The target is the DUF5659 domain-containing protein from an Ignavibacteriota bacterium.

Target sequence: MIQQKQFYENKDFYLSAFLMASGLDLVEHRRQGPISVFRFIKNNELINLVDQYYTDSGWVKPMRYSTYIRTLKSILHNALSESKSENYYVKQNQKGNLSRG

Starting nanobody, numbered sequentially along the chain: DVQLVESGGGLVQPGGSLRLSCAASESDLALYNMAWYRQGPGEQRELVAVIRVDGSTDYADSVKGRFTISRDNAKNMVYLLMSNLRPEDTAVYYCNRRGLDPWGQGTQVTVSS

Folding the sequences together gives this model.
């Protein structure tokens, strides 16, 4: 229990599905109220994949990603993806943009 | 934290079969890539088999073709079916989340004539 591993935590459901579909192991899932927090071991592979995800330079087999998304939704009930959407949505409205994307 | 309990070990003759079971008490195993490890006398713990969230599997070369890892998400169970057992398969077998603490107590498998 008293391990000194470094962890990466995030609340981004779709990032977490990408990480798992890319072969990383989910260490822990927990809730902070209505929001899910996903924990992974923080190593160079994780750092590179997170960077690839947010720079839109990652890739994953389509059926594999779809499988992980469905699996997580089935277990976690889709409400878990909404916390970051609210924060993002507020900032987007302040810029006067309503279009998706 | 997840608590894992292994069972199904025992004494078996060479060429025999056993099915090991892994149960969890505080977590849905479907979320995790799961694995079986074993540790023989005086040896380091070694990876035996992996089953991933998407159902894909991998095996150590020493057990490929003889061992089958599977999971039943409805029962929250992971299994290891061991066939054609050999004396060198004698070990304590552990179910685990890919090497993360905590570990269960394991289940002893002894293959002896």
């Amino acid at each position: 229990m008293i391990q000194q591993k470094q962890f990466y935590e995030n609340k981004d459901f779709y990032l977490s599905a990408f990480l798992m579909a890319s072969g990383l192991d989910l260490v822990e899932h927990r809730r902070q109220g209505p929001i899910s927090v996903f924990r992974f071991i923080k190593n160079n592979e994780l750092i590179n994949l997170v960077d690839q995800y947010y720079t839109d330079s990652g890739w994953v087999k389509p059926m594999r990603y779809s499988t992980y998304i469905r699996t997580l939704k089935s277990i976690l009930h889709n409400a878990l993806s909404e916390s970051k959407s609210e924060n993002y949505y507020v900032k987007q409205n302040q810029k006067g943009n309503l279009s998706r994307g | 934290d997840v608590q894992l309990v292994e069972s199904g070990g025992g004494l078996v003759q060479p060429g025999g079969s056993l099915r090991l079971s892994c149960a969890a008490s505080e977590s849905d195993l479907a979320l995790y890539n799961m694995a079986w490890y074993r540790q023989g006398p005086g040896e380091q713990r070694e990876l035996v088999a992996v089953i991933r969230v998407d159902g894909s599997t991998d095996y150590a070369d020493s057990v490929k073709g003889r061992f089958t890892i599977s999971r039943d998400n409805a029962k929250n169970m992971v299994y290891l079916l061991m066939s054609n057992l050999r004396p060198e398969d004698t070990a304590v077998y552990y179910c685990n989340r890919r090497g993360l603490d905590p570990w269960g107590q394991g289940t002893q498998v002894t293959v002896s004539s």

All structures and outcomes described here are computed predictions rather than measurements.

## Trial 1: G99R

The binder's Gly99, in CDR3, makes no consistent contact with the target, so what does G99R do?

It comes out far behind the starting nanobody in the prediction, with no reliable placement on the target. The loop may need glycine's flexibility or small size.

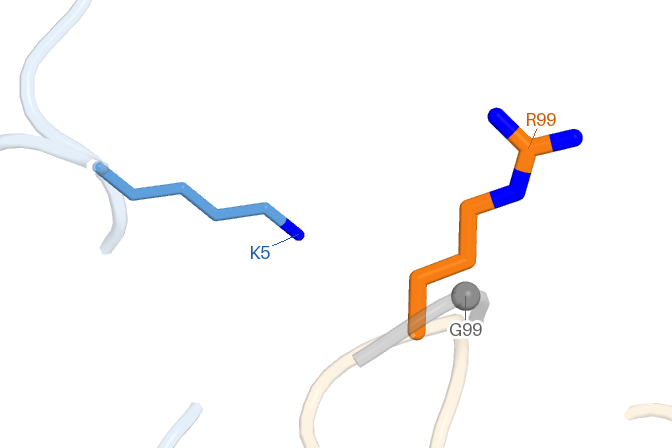
G99R is overlaid on the earlier pose with target Lys5 (old side chain gray, new orange, target residues blue). Throughout, dashed lines are the polar contacts of just the one model drawn; the text goes by what most predictions agree on, which may be fewer bonds.

## Trial 2: D54I

In CDR2, Asp54 forms a salt bridge with target Arg64 and rests against target Tyr68. How does D54I fare?

A much weaker binder is expected, and its position is uncertain. Isoleucine cannot form the salt bridge, which may anchor this loop.

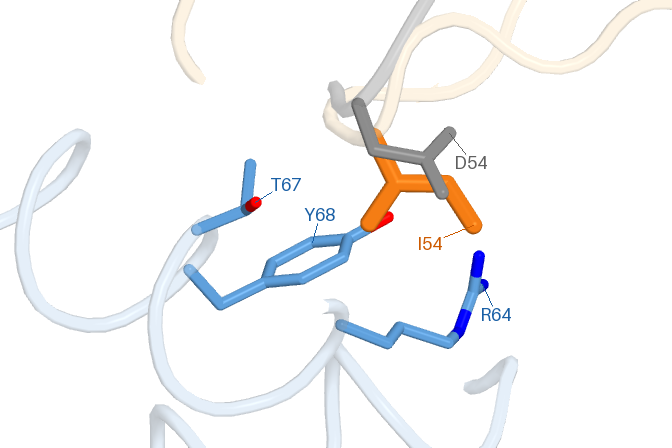
D54I is overlaid on the earlier pose with target Arg64, Thr67 and Tyr68.

## Trial 3: R52K

Arg52 in CDR2 only grazes target Tyr68. What follows from R52K, which keeps the positive charge?

The variant falls far behind in the prediction and has no dependable pose. Arginine's slight contact does not explain so large a loss.

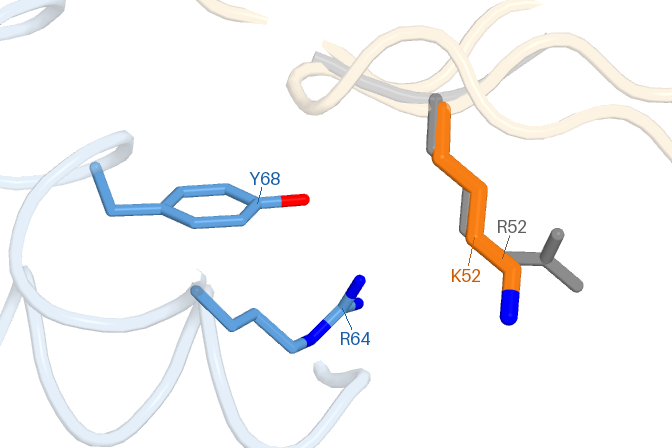
R52K is overlaid on the earlier pose with target Arg64 and Tyr68.

## Trial 4: R52Y

What if R52Y instead puts an aromatic ring where the binder's Arg52 brushes target Tyr68?

Predicted binding is again much weaker, and the placement is unresolved. Arginine's particular shape or hydrogen bonding may support the loop.

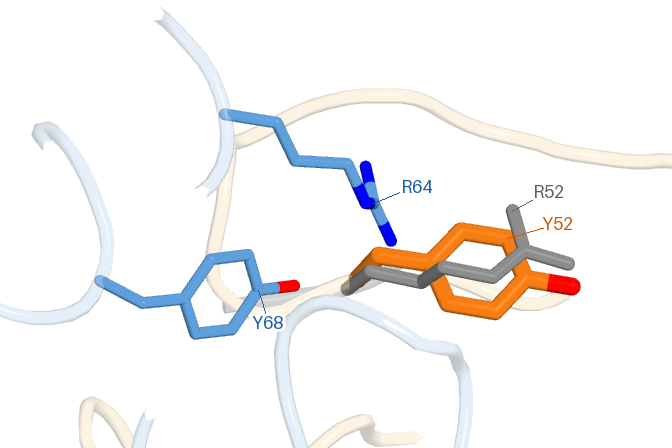
R52Y is overlaid on the earlier pose with target Arg64 and Tyr68.

## Trial 5: D28N/S56E

Asp28 in CDR1 skims target Ile75, and Ser56 in CDR2 has no regular partner. What is the effect of D28N/S56E?

The pair comes out ahead in the prediction and becomes the parent sequence, the basis for further changes and comparisons. Asn28 still only skims Ile75, while Glu56 forms a salt bridge with target Arg64 and the binder's Val53 gains contact with target Met20. The bridge is a plausible cause, but neither change is tested alone.

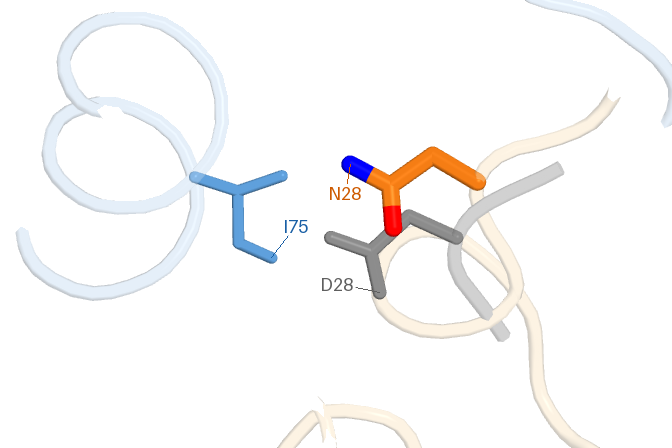
D28N is shown with target Ile75.

## Trial 6: A30V

Ala30 in CDR1 sits against target Ile75. How does the bulkier A30V compare?

It is expected to be a far weaker binder. Val30 touches target Thr71 and Ile75, and Asn28 settles against Ile75. The binder's Val53 trades target Met20 for Thr71, suggesting that the added bulk shifts the neighboring loop.

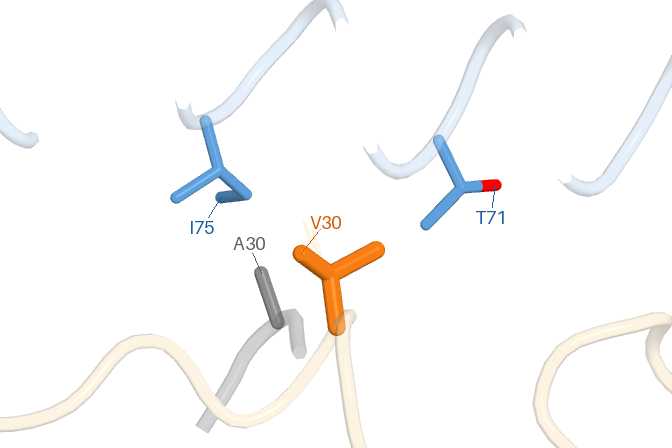
A30V is shown with target Thr71 and Ile75.

## Trial 7: D54I

The binder's Asp54 still pairs with target Arg64 and touches Tyr68. What does D54I do in the present parent sequence?

This time it comes out ahead in the prediction and is carried forward. Ile54 lies against Arg64, Thr67 and Tyr68 on a target helix. Glu56 probably now satisfies Arg64's charge, freeing position 54 for hydrophobic packing. The same change can thus have opposite effects in different backgrounds.

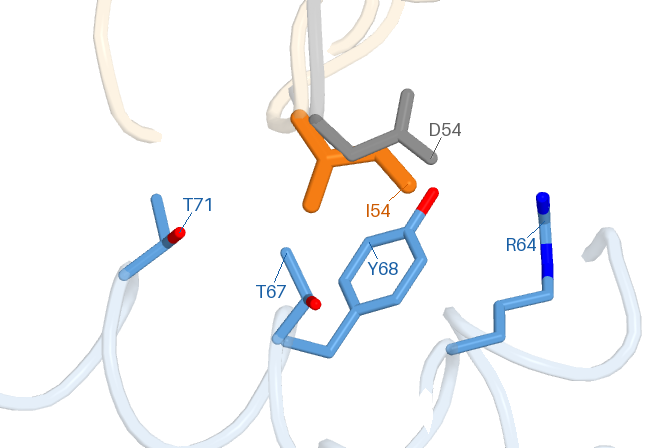
D54I is shown with target Arg64, Thr67, Tyr68 and Thr71.

## Trial 8: R98F/L100G

In CDR3, Arg98 forms a salt bridge with target Asp25, and Leu100 leans on target Val27. Where does R98F/L100G land?

It lands behind the parent sequence in the prediction. Phe98 touches Asp25 but cannot pair with its charge, and Gly100 has no lasting contact. Either loss could be responsible.

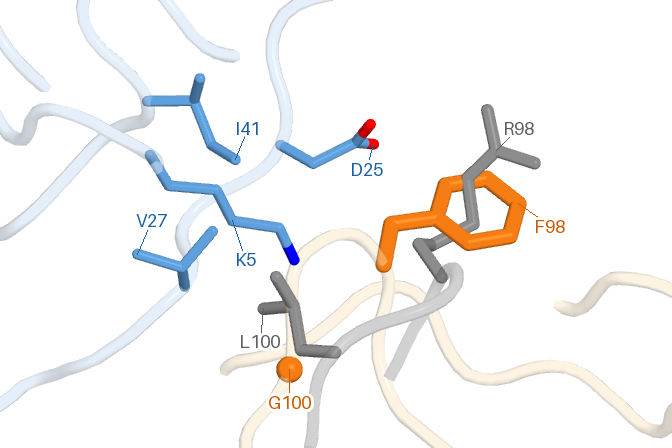
R98F/L100G is shown with target Lys5, Asp25, Val27 and Ile41.

## Trial 9: Y32F

Tyr32 in CDR1 lies across target Leu26, Val27 and Glu28 and hydrogen-bonds to the backbone of His29. What happens when Y32F removes its hydroxyl?

The prediction is about level, and the parent sequence stays. Phe32 keeps the packing without the hydrogen bond, so the ring appears to do most of the work.

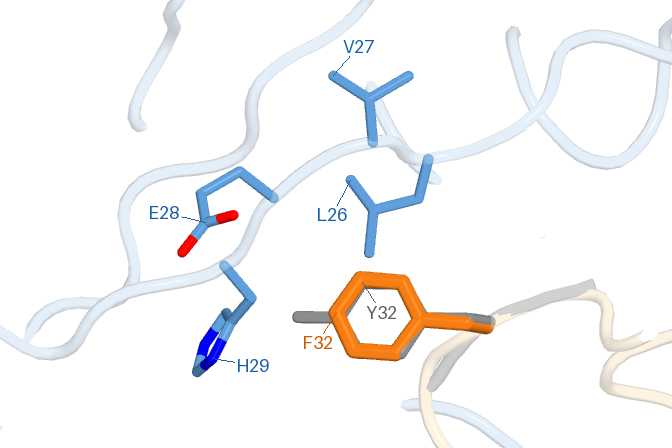
Y32F is shown with target Leu26, Val27, Glu28 and His29.

## Trial 10: I54Y

The binder's Ile54 contacts target Arg64, Thr67 and Tyr68. What comes of I54Y?

Much weaker binding is expected. In a different pose, Tyr54 touches Arg64 and Thr67 and hydrogen-bonds to Thr67 and the backbone of target Met63, but loses Tyr68. The ring may be too large for the original arrangement.

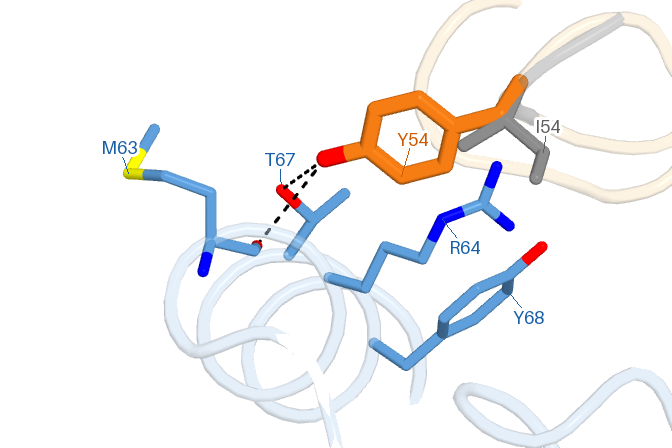
I54Y is shown with target Met63, Arg64, Thr67 and Tyr68, with the old binder overlaid on the new pose.

## Trial 11: I54T

How does I54T fare, placing a smaller, polar side chain where Ile54 meets that same target helix?

It trails far behind in the prediction. Thr54 keeps target Thr67 and Tyr68 but loses Arg64, and probably offers too little nonpolar surface.

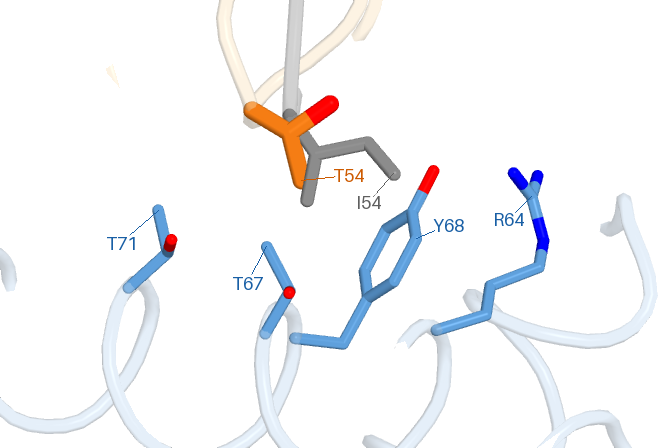
I54T is shown with target Arg64, Thr67, Tyr68 and Thr71.

## Trial 12: R52G/R97D

The binder's Arg52 now lies near target Arg64, also positive, while Arg97 in CDR3 hydrogen-bonds to the backbone of target Val27. What does R52G/R97D do?

It gives a much weaker predicted binder that cannot be placed with confidence. Glycine may loosen CDR2, and aspartate cannot donate hydrogen bonds as arginine does, but their effects are not separated.

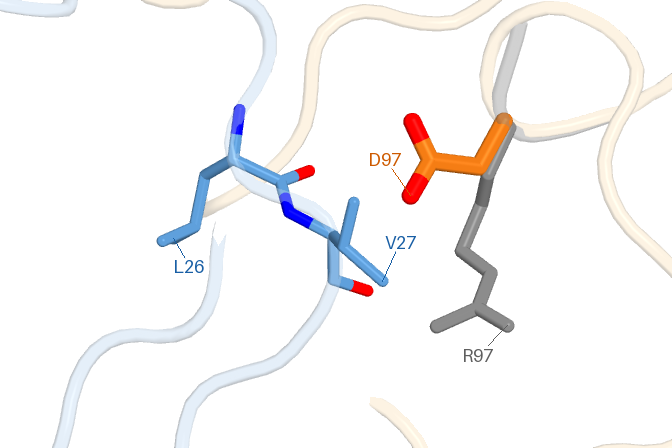
R97D is overlaid on the earlier pose with target Leu26 and Val27.

## Trial 13: L31E/R52F

Leu31 in CDR1 nestles among target His29, Ile75 and Leu76, and the binder's Arg52 neighbors target Arg64. How does L31E/R52F compare?

The prediction puts it far behind. The pose changes, with Glu31 disengaged and Phe52 against target Ala21, Ser22, Gly23, Arg64 and Tyr68. A charge probably suits Leu31's largely hydrophobic site poorly, though losing Arg52 may also matter.

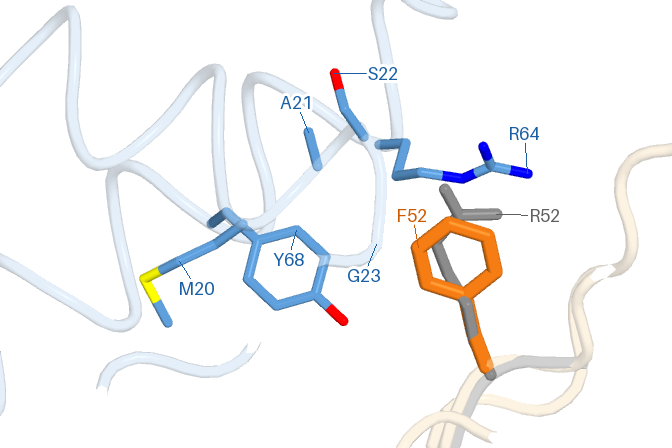
R52F is shown with target Met20 through Gly23, Arg64 and Tyr68, with the old binder overlaid on the new pose.

## Trial 14: E56D

The binder's Glu56 forms a salt bridge with target Arg64. What happens when E56D shortens it?

Expected binding is about the same, and the parent sequence keeps Glu56. Asp56 makes the same bridge, suggesting that charge matters more than length here.

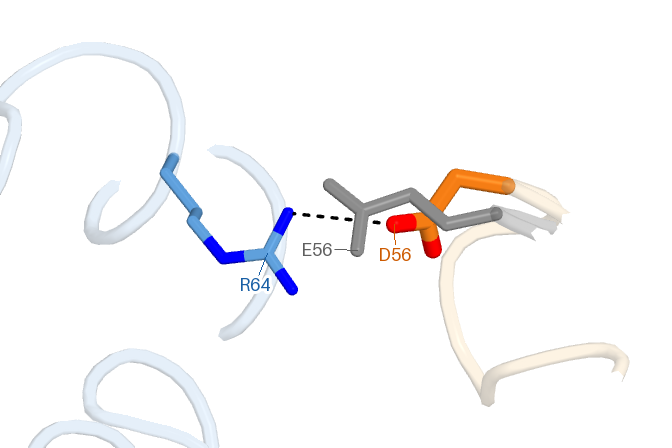
E56D is shown with target Arg64.

## Trial 15: A30L/L31Y

In CDR1, Ala30 and Leu31 both touch target Ile75, with Leu31 also reaching His29 and Leu76. What results from enlarging both with A30L/L31Y?

The variant comes out far behind in the prediction. Those contacts persist, and Tyr31 adds contact with target Leu26 and a hydrogen bond to His29. The contacts alone do not explain the loss, though crowding at position 30 would agree with A30V.

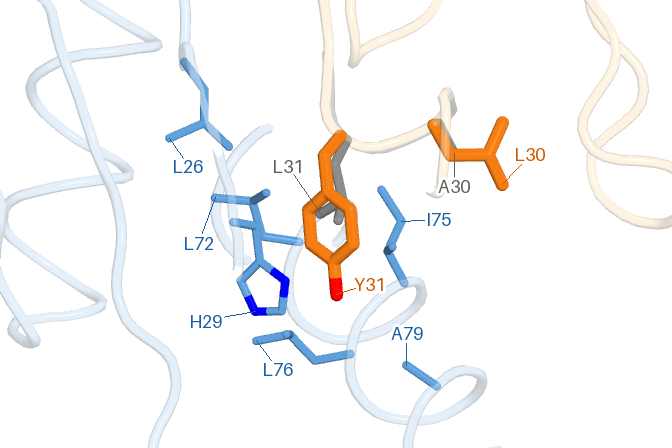
A30L/L31Y is shown with target Leu26, His29, Leu72, Ile75, Leu76 and Ala79.

## Trial 16: Y32L/V53I

The binder's Tyr32 spans target Leu26 through His29, and its Val53 rests on target Met20 and Tyr68. How does Y32L/V53I fare?

It is expected to be a weaker binder. Ile53 adds target Thr71 and Leu72, and Ile54 also gains Thr71, but Leu32 retains only Leu26. Losing the ring may outweigh these gains, although Ile53 could itself be unfavorable.

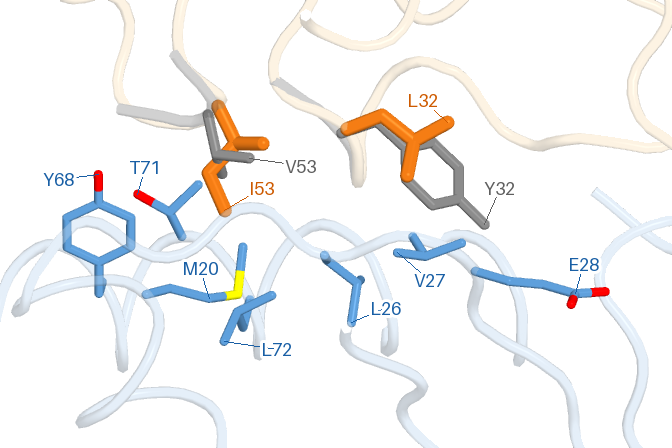
Y32L/V53I is shown with target Met20, Leu26 through Glu28, Tyr68, Thr71 and Leu72.

## What the target wants

The best design overall is D28N/D54I/S56E, which comes out far ahead of the start in the prediction and has a confidently modelled interface.

Final sequence: DVQLVESGGGLVQPGGSLRLSCAASESNLALYNMAWYRQGPGEQRELVAVIRVIGETDYADSVKGRFTISRDNAKNMVYLLMSNLRPEDTAVYYCNRRGLDPWGQGTQVTVSS

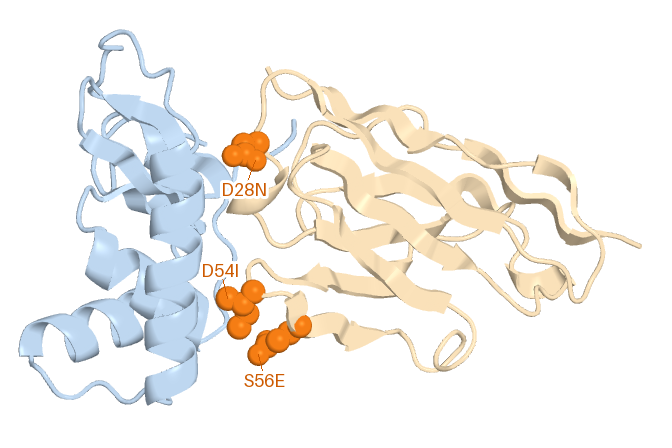
The final complex shows the target in pale blue, the binder in pale orange and the D28N/D54I/S56E side chains as orange spheres.

In the binder's CDR1, the predictions favor a small Ala30 beside target Ile75, a hydrophobic Leu31 against Ile75 and Leu76, and an aromatic ring at 32, tyrosine or phenylalanine, across target Leu26 through Glu28.

In CDR2, they favor keeping Arg52 and Val53, with either acidic residue at 56 to pair with target Arg64. Isoleucine at 54 suits the target helix, but is favored only in the background containing D28N/S56E.

The modelled interface also retains the binder's Asn33 and Arg98 as polar partners for target Asp25, with Arg97 hydrogen-bonding to the backbone of target Val27 and Leu100 resting against that residue. None of these positions is tested alone.

The predictions argue against replacing Arg52, enlarging Ala30, putting arginine at 99, or using tyrosine or threonine at 54. They also caution against adding bulk merely to gain contacts, since several variants that touch new target residues still come out behind.